The surface this binder covers is a patch of beta strands, neighboring helices and a loop on a bacterial BMC domain-containing protein. The binder is a helical minibinder of 94 residues.

Target sequence: MEAAIGLIELCSVASGFETADAMLKMSGVELVEAHPVCPGKFIILVTGSLSNVESAMDKGIDIAGAFLVDTLTIPNIHGDVIRAVMGVSDVDEIDALGSVETTTVAACVVAADAARKRADVKLVEVRLAMGIGGKSFFTLTGEVGAVQTAVNAACKAASGEGIIIYKMVIPHVHPDLKKAIL

Starting binder: SEREERRRFVRILRRALHRFRRYYRNPRDRSYALFILYNILKLLAERGLIDEDDVERMRRIALYAELGYSERDRRFVERIVRRVERIIAELERQ

Predicted structure:
Amino acid sequence: MEAAIGLIELCSVASGFETADAMLKMSGVELVEAHPVCPGKFIILVTGSLSNVESAMDKGIDIAGAFLVDTLTIPNIHGDVIRAVMGVSDVDEIDALGSVETTTVAACVVAADAARKRADVKLVEVRLAMGIGGKSFFTLTGEVGAVQTAVNAACKAASGEGIIIYKMVIPHVHPDLKKAIL
Amino acid sequence: SEREERRRFVRILRRALHRFRRYYRNPRDRSYALFILYNILKLLAERGLIDEDDVERMRRIALYAELGYSERDRRFVERIVRRVERIIAELERQ
């Protein structure tokens, strides 16, 4: 079953907790992430049916009010994106490695979803501002041509915001780096 | 096959637990580590392999980790990690 996701970014930690609570009480969404991010921001990511996500998002936007920084709804996000966000991706080897780094959480989610849908790659990690100064990135692996295609698709999907910090592809990853990434 | 799916599940759990341990070493990454552990527990709970009360307690620890991480929470996390290890070992024997 394909799931929808809803993402809210706020510029208030206290309001973030209040908003997350209200969203969860509003509909049958599952909480994927709710945490403070530097500097003084908060992100909330929920998943569920499109109708439940839309209801939760409407409530969240209302509660967030003036603290709202960004929103994103994806009706049919690739499940591998959610697994990678959760840190439970199914990756047991690294071939070529690709990565895209973005200034916003929403851009990273959009880019990672586009990358996974466009080419035969595995998402290794999707880190949404946790422990990295409010920036977001993802890494993915696969055959070098597929990795290049996926990275290009990610950048195209996110390019309307002008928020790509950096992108890269490593065709042949050093063995010690493979160990660190796995 | 059921055996193949179980082996894949075990691999996912072992990789996630390895990631937890790597990030948990560094206090700056501890919140992320605890978030990973909570997600491991959610996967186990979906299969009825761990008590929902433990999942909820882990959720609260992970959610509030940026605000503080008590000795009581640390002891619970250590117990839960040992339980996860035992569950993985059991799954491997099947």

Structures and outcomes here are computed rather than measured, so every verdict on binding is a prediction drawn from a modeled interface. Each candidate is built from, and compared with, the parent sequence, meaning the best design so far.

Is predicted binding tighter, looser or the same with R59K? About the same. Neither arginine nor lysine makes steady contact with the target from this spot in helix 3, and the parent sequence stays as it is.

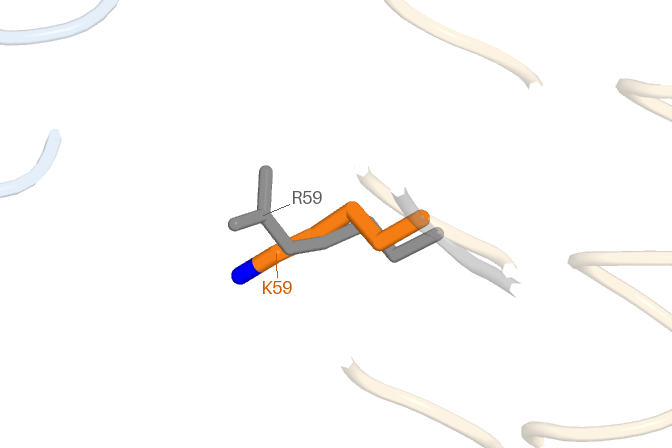
R59K, with the old side chain in gray and the new one in orange; target residues, blue in close-ups, are too distant to appear here. The close-ups each come from a single predicted structure, whose polar contacts are dashed; a bond that most other predictions lack is treated as absent in the text.

Does R8Q leave binding intact? Yes, the prediction is essentially unchanged. In helix 1, R8 forms a salt bridge with target D90, and glutamine substitutes a hydrogen bond that seems to serve about as well. The parent sequence keeps R8.

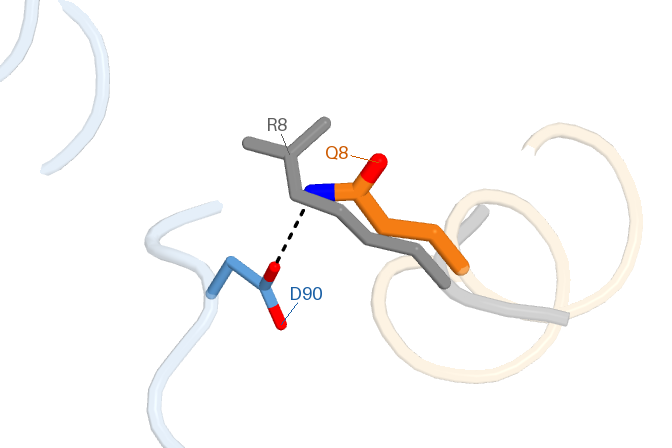
R8Q beside target D90.

Y32K: keep or toss? Keep, since predicted binding improves. In helix 2, tyrosine hydrogen-bonds to target E125 and rests against R127 and M130. Lysine switches partners, forming a salt bridge with target E33 and a hydrogen bond to the V85 backbone. A flexible, positive side chain probably suits that acidic neighbor, and Y32K enters the parent sequence.

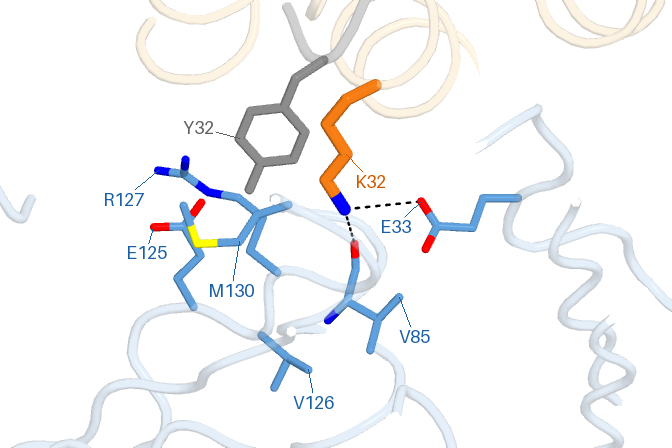
Y32K among target E33, V85, E125, R127 and M130.

What happens when the binder carries R15L/H18R/K42Q? Predicted binding stays level. L15 touches target V91 and D92 but loses arginine's hydrogen bonds and salt bridge, Q42 gives up the salt bridge to target E30, and position 18 still only grazes target L182. New contacts from binder R19 and I36 to the target loop may compensate. Nothing is carried forward.

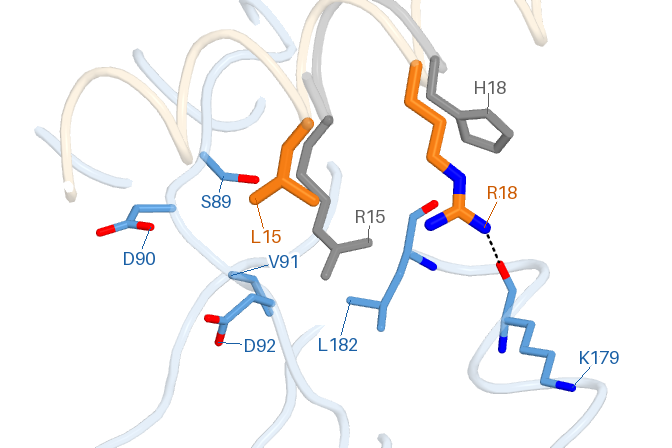
R15L/H18R near target V91, D92 and L182.

What is the verdict on F35M/K42R? Much looser, the model predicts. F35, in helix 2, lies along the target strand from L31 to A34, while methionine reaches only L31 and V32. R42 preserves lysine's contacts with target E30 and L31, so the lost ring is the likelier cause, though this pair cannot prove it.

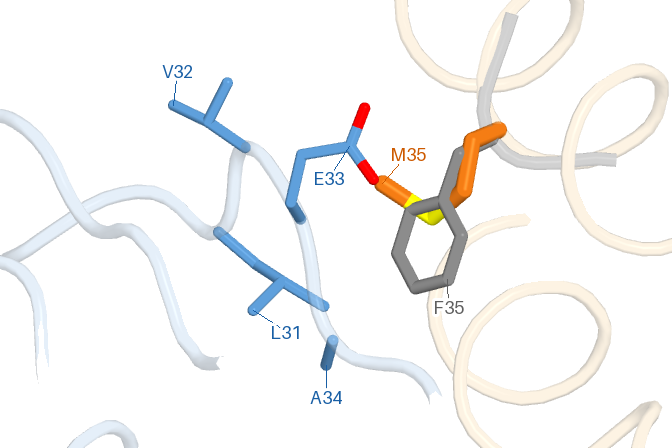
F35M against target L31, V32, E33 and A34.

Does binding survive N39M unharmed? No, it is predicted to suffer badly. From helix 2, N39 hydrogen-bonds to the backbone of target M86. Methionine touches target M86 and V88 but cannot replace that bond, and binder R15 and K42 also lose bonds to the target backbone. The small amide appears to help seat the binder.

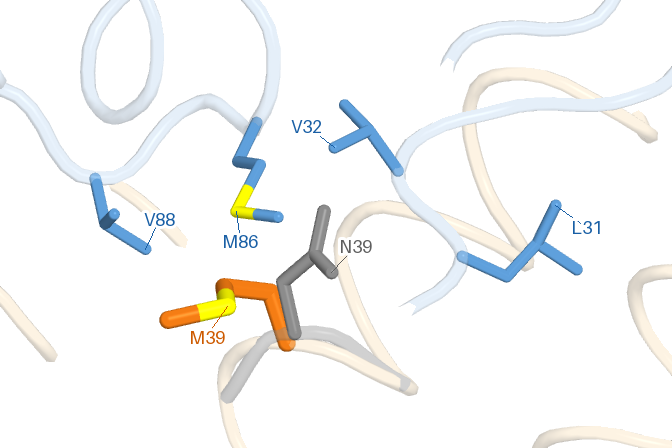
N39M with target L31, V32, M86 and V88.

Should Y23H/K42N stay or go? Go, as modeled binding worsens. Y23, in helix 1, hydrogen-bonds to target E125 and R127, whereas histidine only brushes R127. N42 hydrogen-bonds to target E30 but lacks lysine's salt bridge and backbone bond. Either shortened side chain could be responsible.

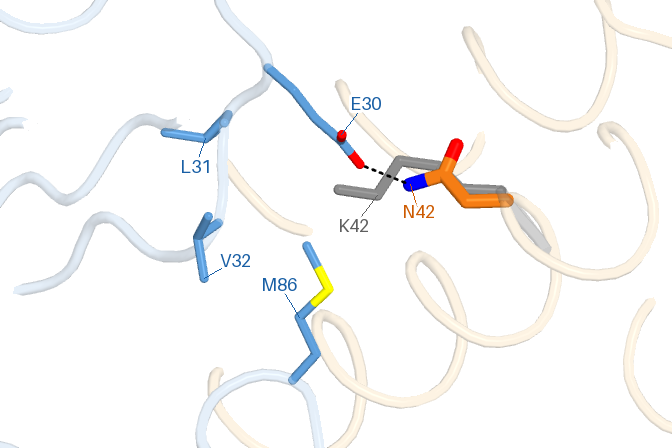
K42N near target E30, L31, V32 and M86.

How does binding respond to F35L? It is expected to weaken. Leucine touches target E33 and M130, giving up the ring's contacts with target L31, V32 and A34. This lone mutation suggests that being hydrophobic is not enough here, and that the strand favors a broad, flat ring.

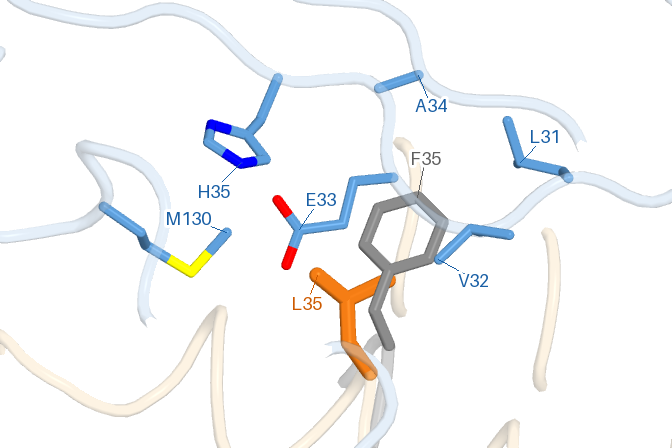
F35L beside the target strand from L31 to H35, with M130.

Tighter, looser or the same with R19N/E66S? Tighter, by prediction, and both join the parent sequence. N19 retains the hydrogen bond to the target G87 backbone but releases target S89, which binder R15 now engages. Position 66, in helix 3, touches target P36 before and after. The rearranged loop contacts may explain the gain, but neither mutation is tested alone.

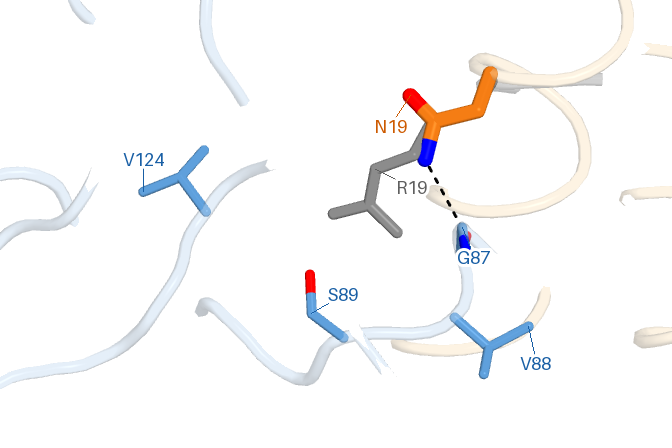
R19N with target G87, V88, S89 and V124.

Does N19R/S66W/I80A preserve binding? No, computed binding declines. R19 reclaims target S89, and binder R15 returns to its earlier partners. Tryptophan adds contacts with target V13 and F17, while position 80, in helix 4, has no steady target contact either way. The result fits a preference for N19, although the bulky tryptophan or a loosened binder fold could also matter.

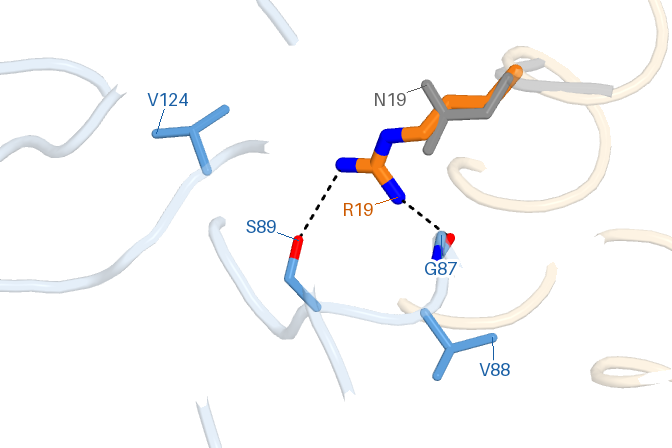
N19R with target G87, V88, S89 and V124.

R59K on the current parent sequence: keep or toss? Either, as predicted binding is about the same. Arginine now skims target L24, and lysine settles against target L31 without an evident benefit. The parent sequence keeps R59.

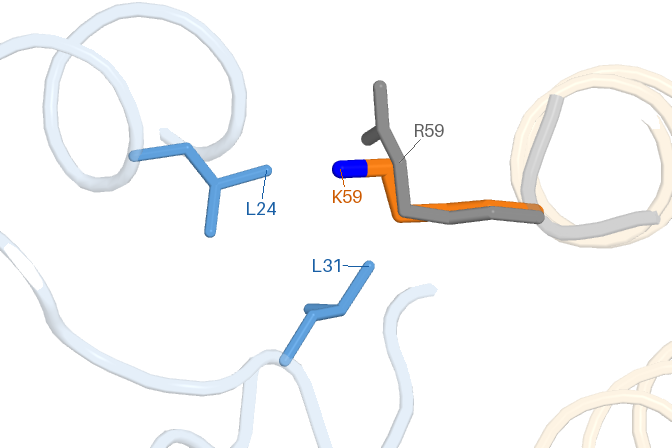
R59K with target L24 and L31.

What does H18R/I36V/R59K do to binding? The model predicts an improvement, making this the new parent sequence. R18 turns a glancing contact with target L182 into a backbone hydrogen bond. The smaller V36, in helix 2, fits against target G87, and K59 again meets target L31. Since R59K alone changes little, the gain probably involves one or both of the other mutations.

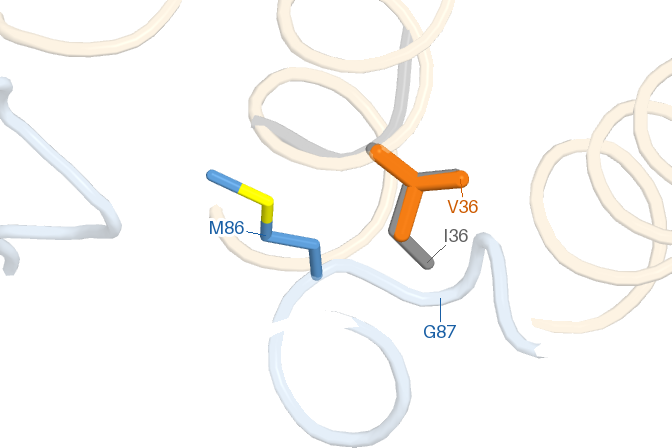
I36V next to target M86 and G87.

Where does V10I/F35M/V36I land: tighter, looser or level? Looser in the model. Methionine touches only target L31, where phenylalanine spans L31 to H35, and I36 makes only faint contact with target G87. Position 10 has no steady target partner. The decline fits the other replacements of F35, though the blame may be shared.

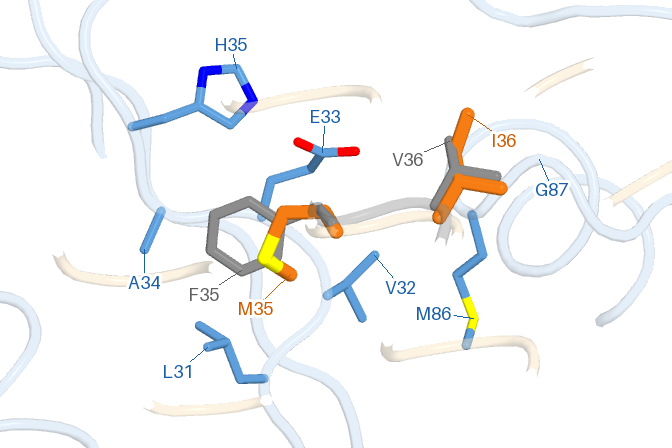
F35M/V36I with target L31 to H35, M86 and G87.

Is binding left intact by R15N/K42R? No, it is predicted to weaken. From helix 1, R15 hydrogen-bonds to target S89 and V124 and leans on V91 and L182, while the shorter asparagine bonds only to the V91 backbone. R42 holds the salt bridge to target E30 but loses the bond to the L31 backbone. Both losses may contribute.

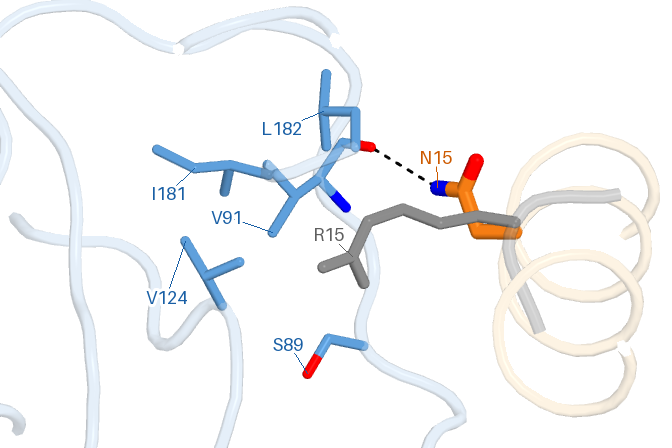
R15N among target S89, V91, V124, I181 and L182.

Keep or toss I12Y/A16Q/Y23E? Toss, because predicted binding is far worse. In the parent sequence, I12 and A16 sit against target V88, and Y23 bonds to target E125. The candidate cannot be placed reliably on the target, so its contacts offer no explanation. Crowding around V88 and repulsion from E125 are plausible guesses.

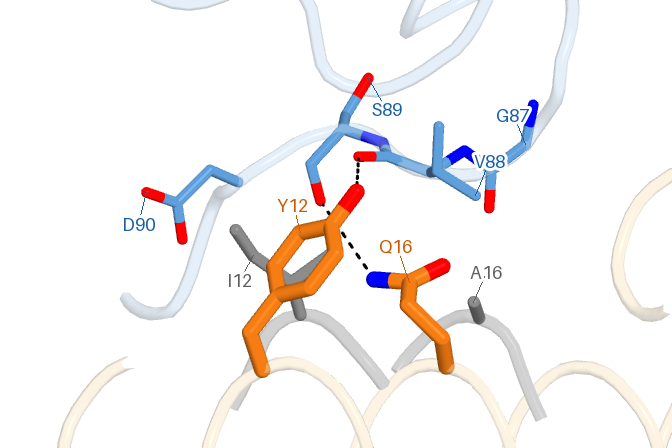
I12Y/A16Q by the target loop from G87 to D90.

What becomes of binding with K32F/F35S? It deteriorates in the prediction. F32 rests on target R127, abandoning lysine's bonds to target E33 and V85, and little S35 scarcely reaches target V32. A ring at position 32 apparently cannot make up for what these two sites lose.

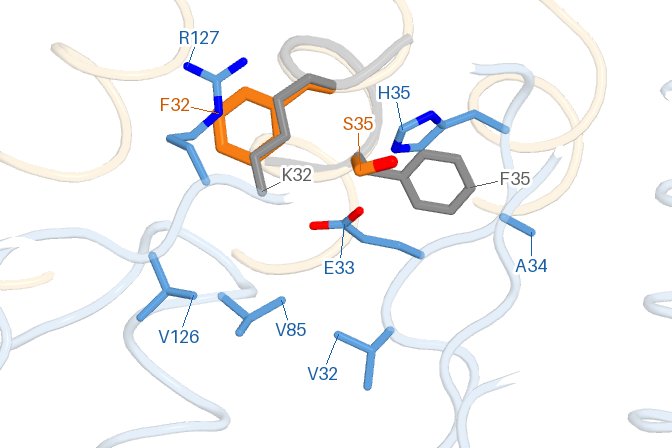
K32F/F35S near target V32 to H35, V85 and R127.

Does L67F make binding tighter, looser or neither? Neither, according to the model. Both side chains meet target F17 from helix 3, and the ring brings no new partner, while binder K59 and L63 lose contacts with the target strand. L67 stays.

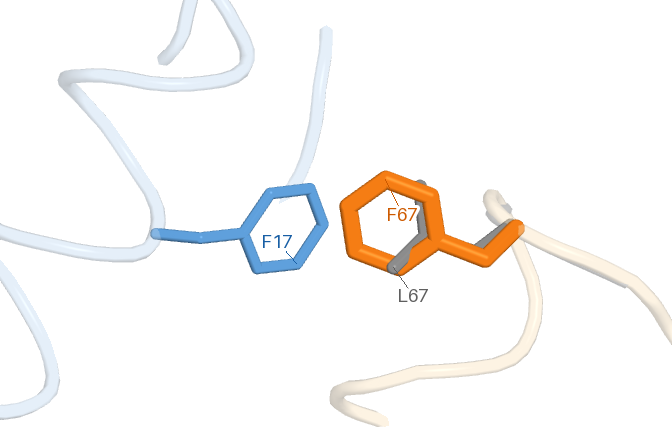
L67F against target F17.

Does binding hold up with D29L/S31I? Yes, it is predicted to be essentially unchanged. Position 29, in a binder loop, trades its salt bridge with target R127 for nonpolar contact with R127 and M130. Binder I31 keeps the contact with target H35 and also reaches M130. The exchange seems roughly even, and the parent sequence stands.

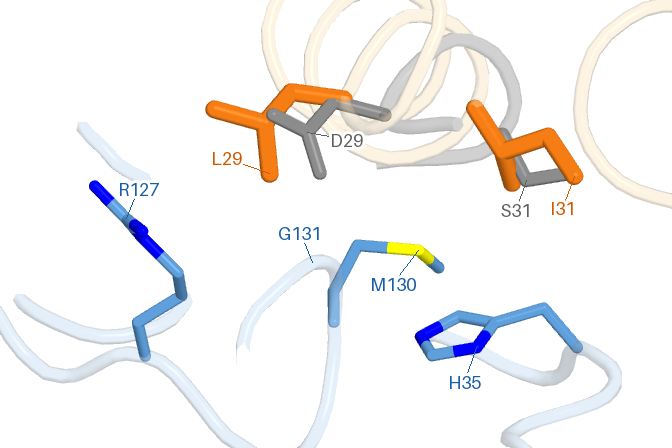
D29L/S31I with target H35, R127, M130 and G131.

The best design overall carries H18R/R19N/Y32K/I36V/R59K/E66S. It has a confidently modeled interface and is predicted to bind far better than the starting binder.

Final binder: SEREERRRFVRILRRALRNFRRYYRNPRDRSKALFVLYNILKLLAERGLIDEDDVERMKRIALYASLGYSERDRRFVERIVRRVERIIAELERQ

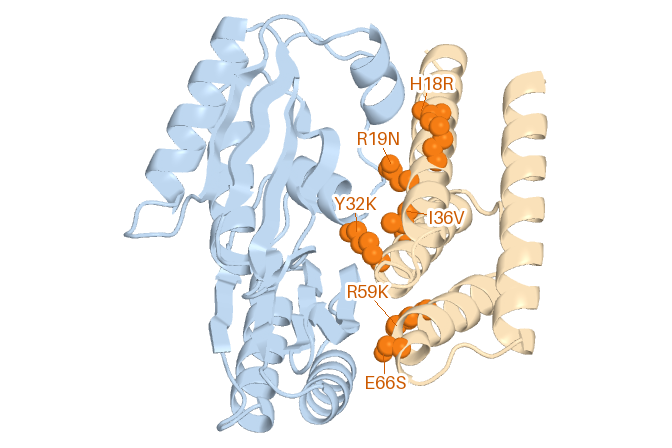
The final complex, with the target in pale blue, the binder in pale orange and the mutated side chains as orange spheres.

Against this target, the predictions favor a helix 2 with phenylalanine at 35 to cover the target's L31 to H35 strand, asparagine at 39 to bond to the target M86 backbone, and lysine at 32 to pair with target E33. Binder K42 opposite target E30 and a compact V36 against target G87 complete that face, though neither is tested alone.

In helix 1, where most evidence comes from combined mutations, the predictions favor modest nonpolar side chains at 12 and 16 around target V88, long arginines at 15 and 18 that reach the target backbone, a short amide at 19, and tyrosine at 23 facing target E125. Binder positions 8, 29, 31, 59 and 67 tolerate the alternatives tried. The changes to avoid are removing the ring at 35, replacing the amide at 39 with a nonpolar side chain, and combining extra bulk at 12 and 16 with an acid at 23.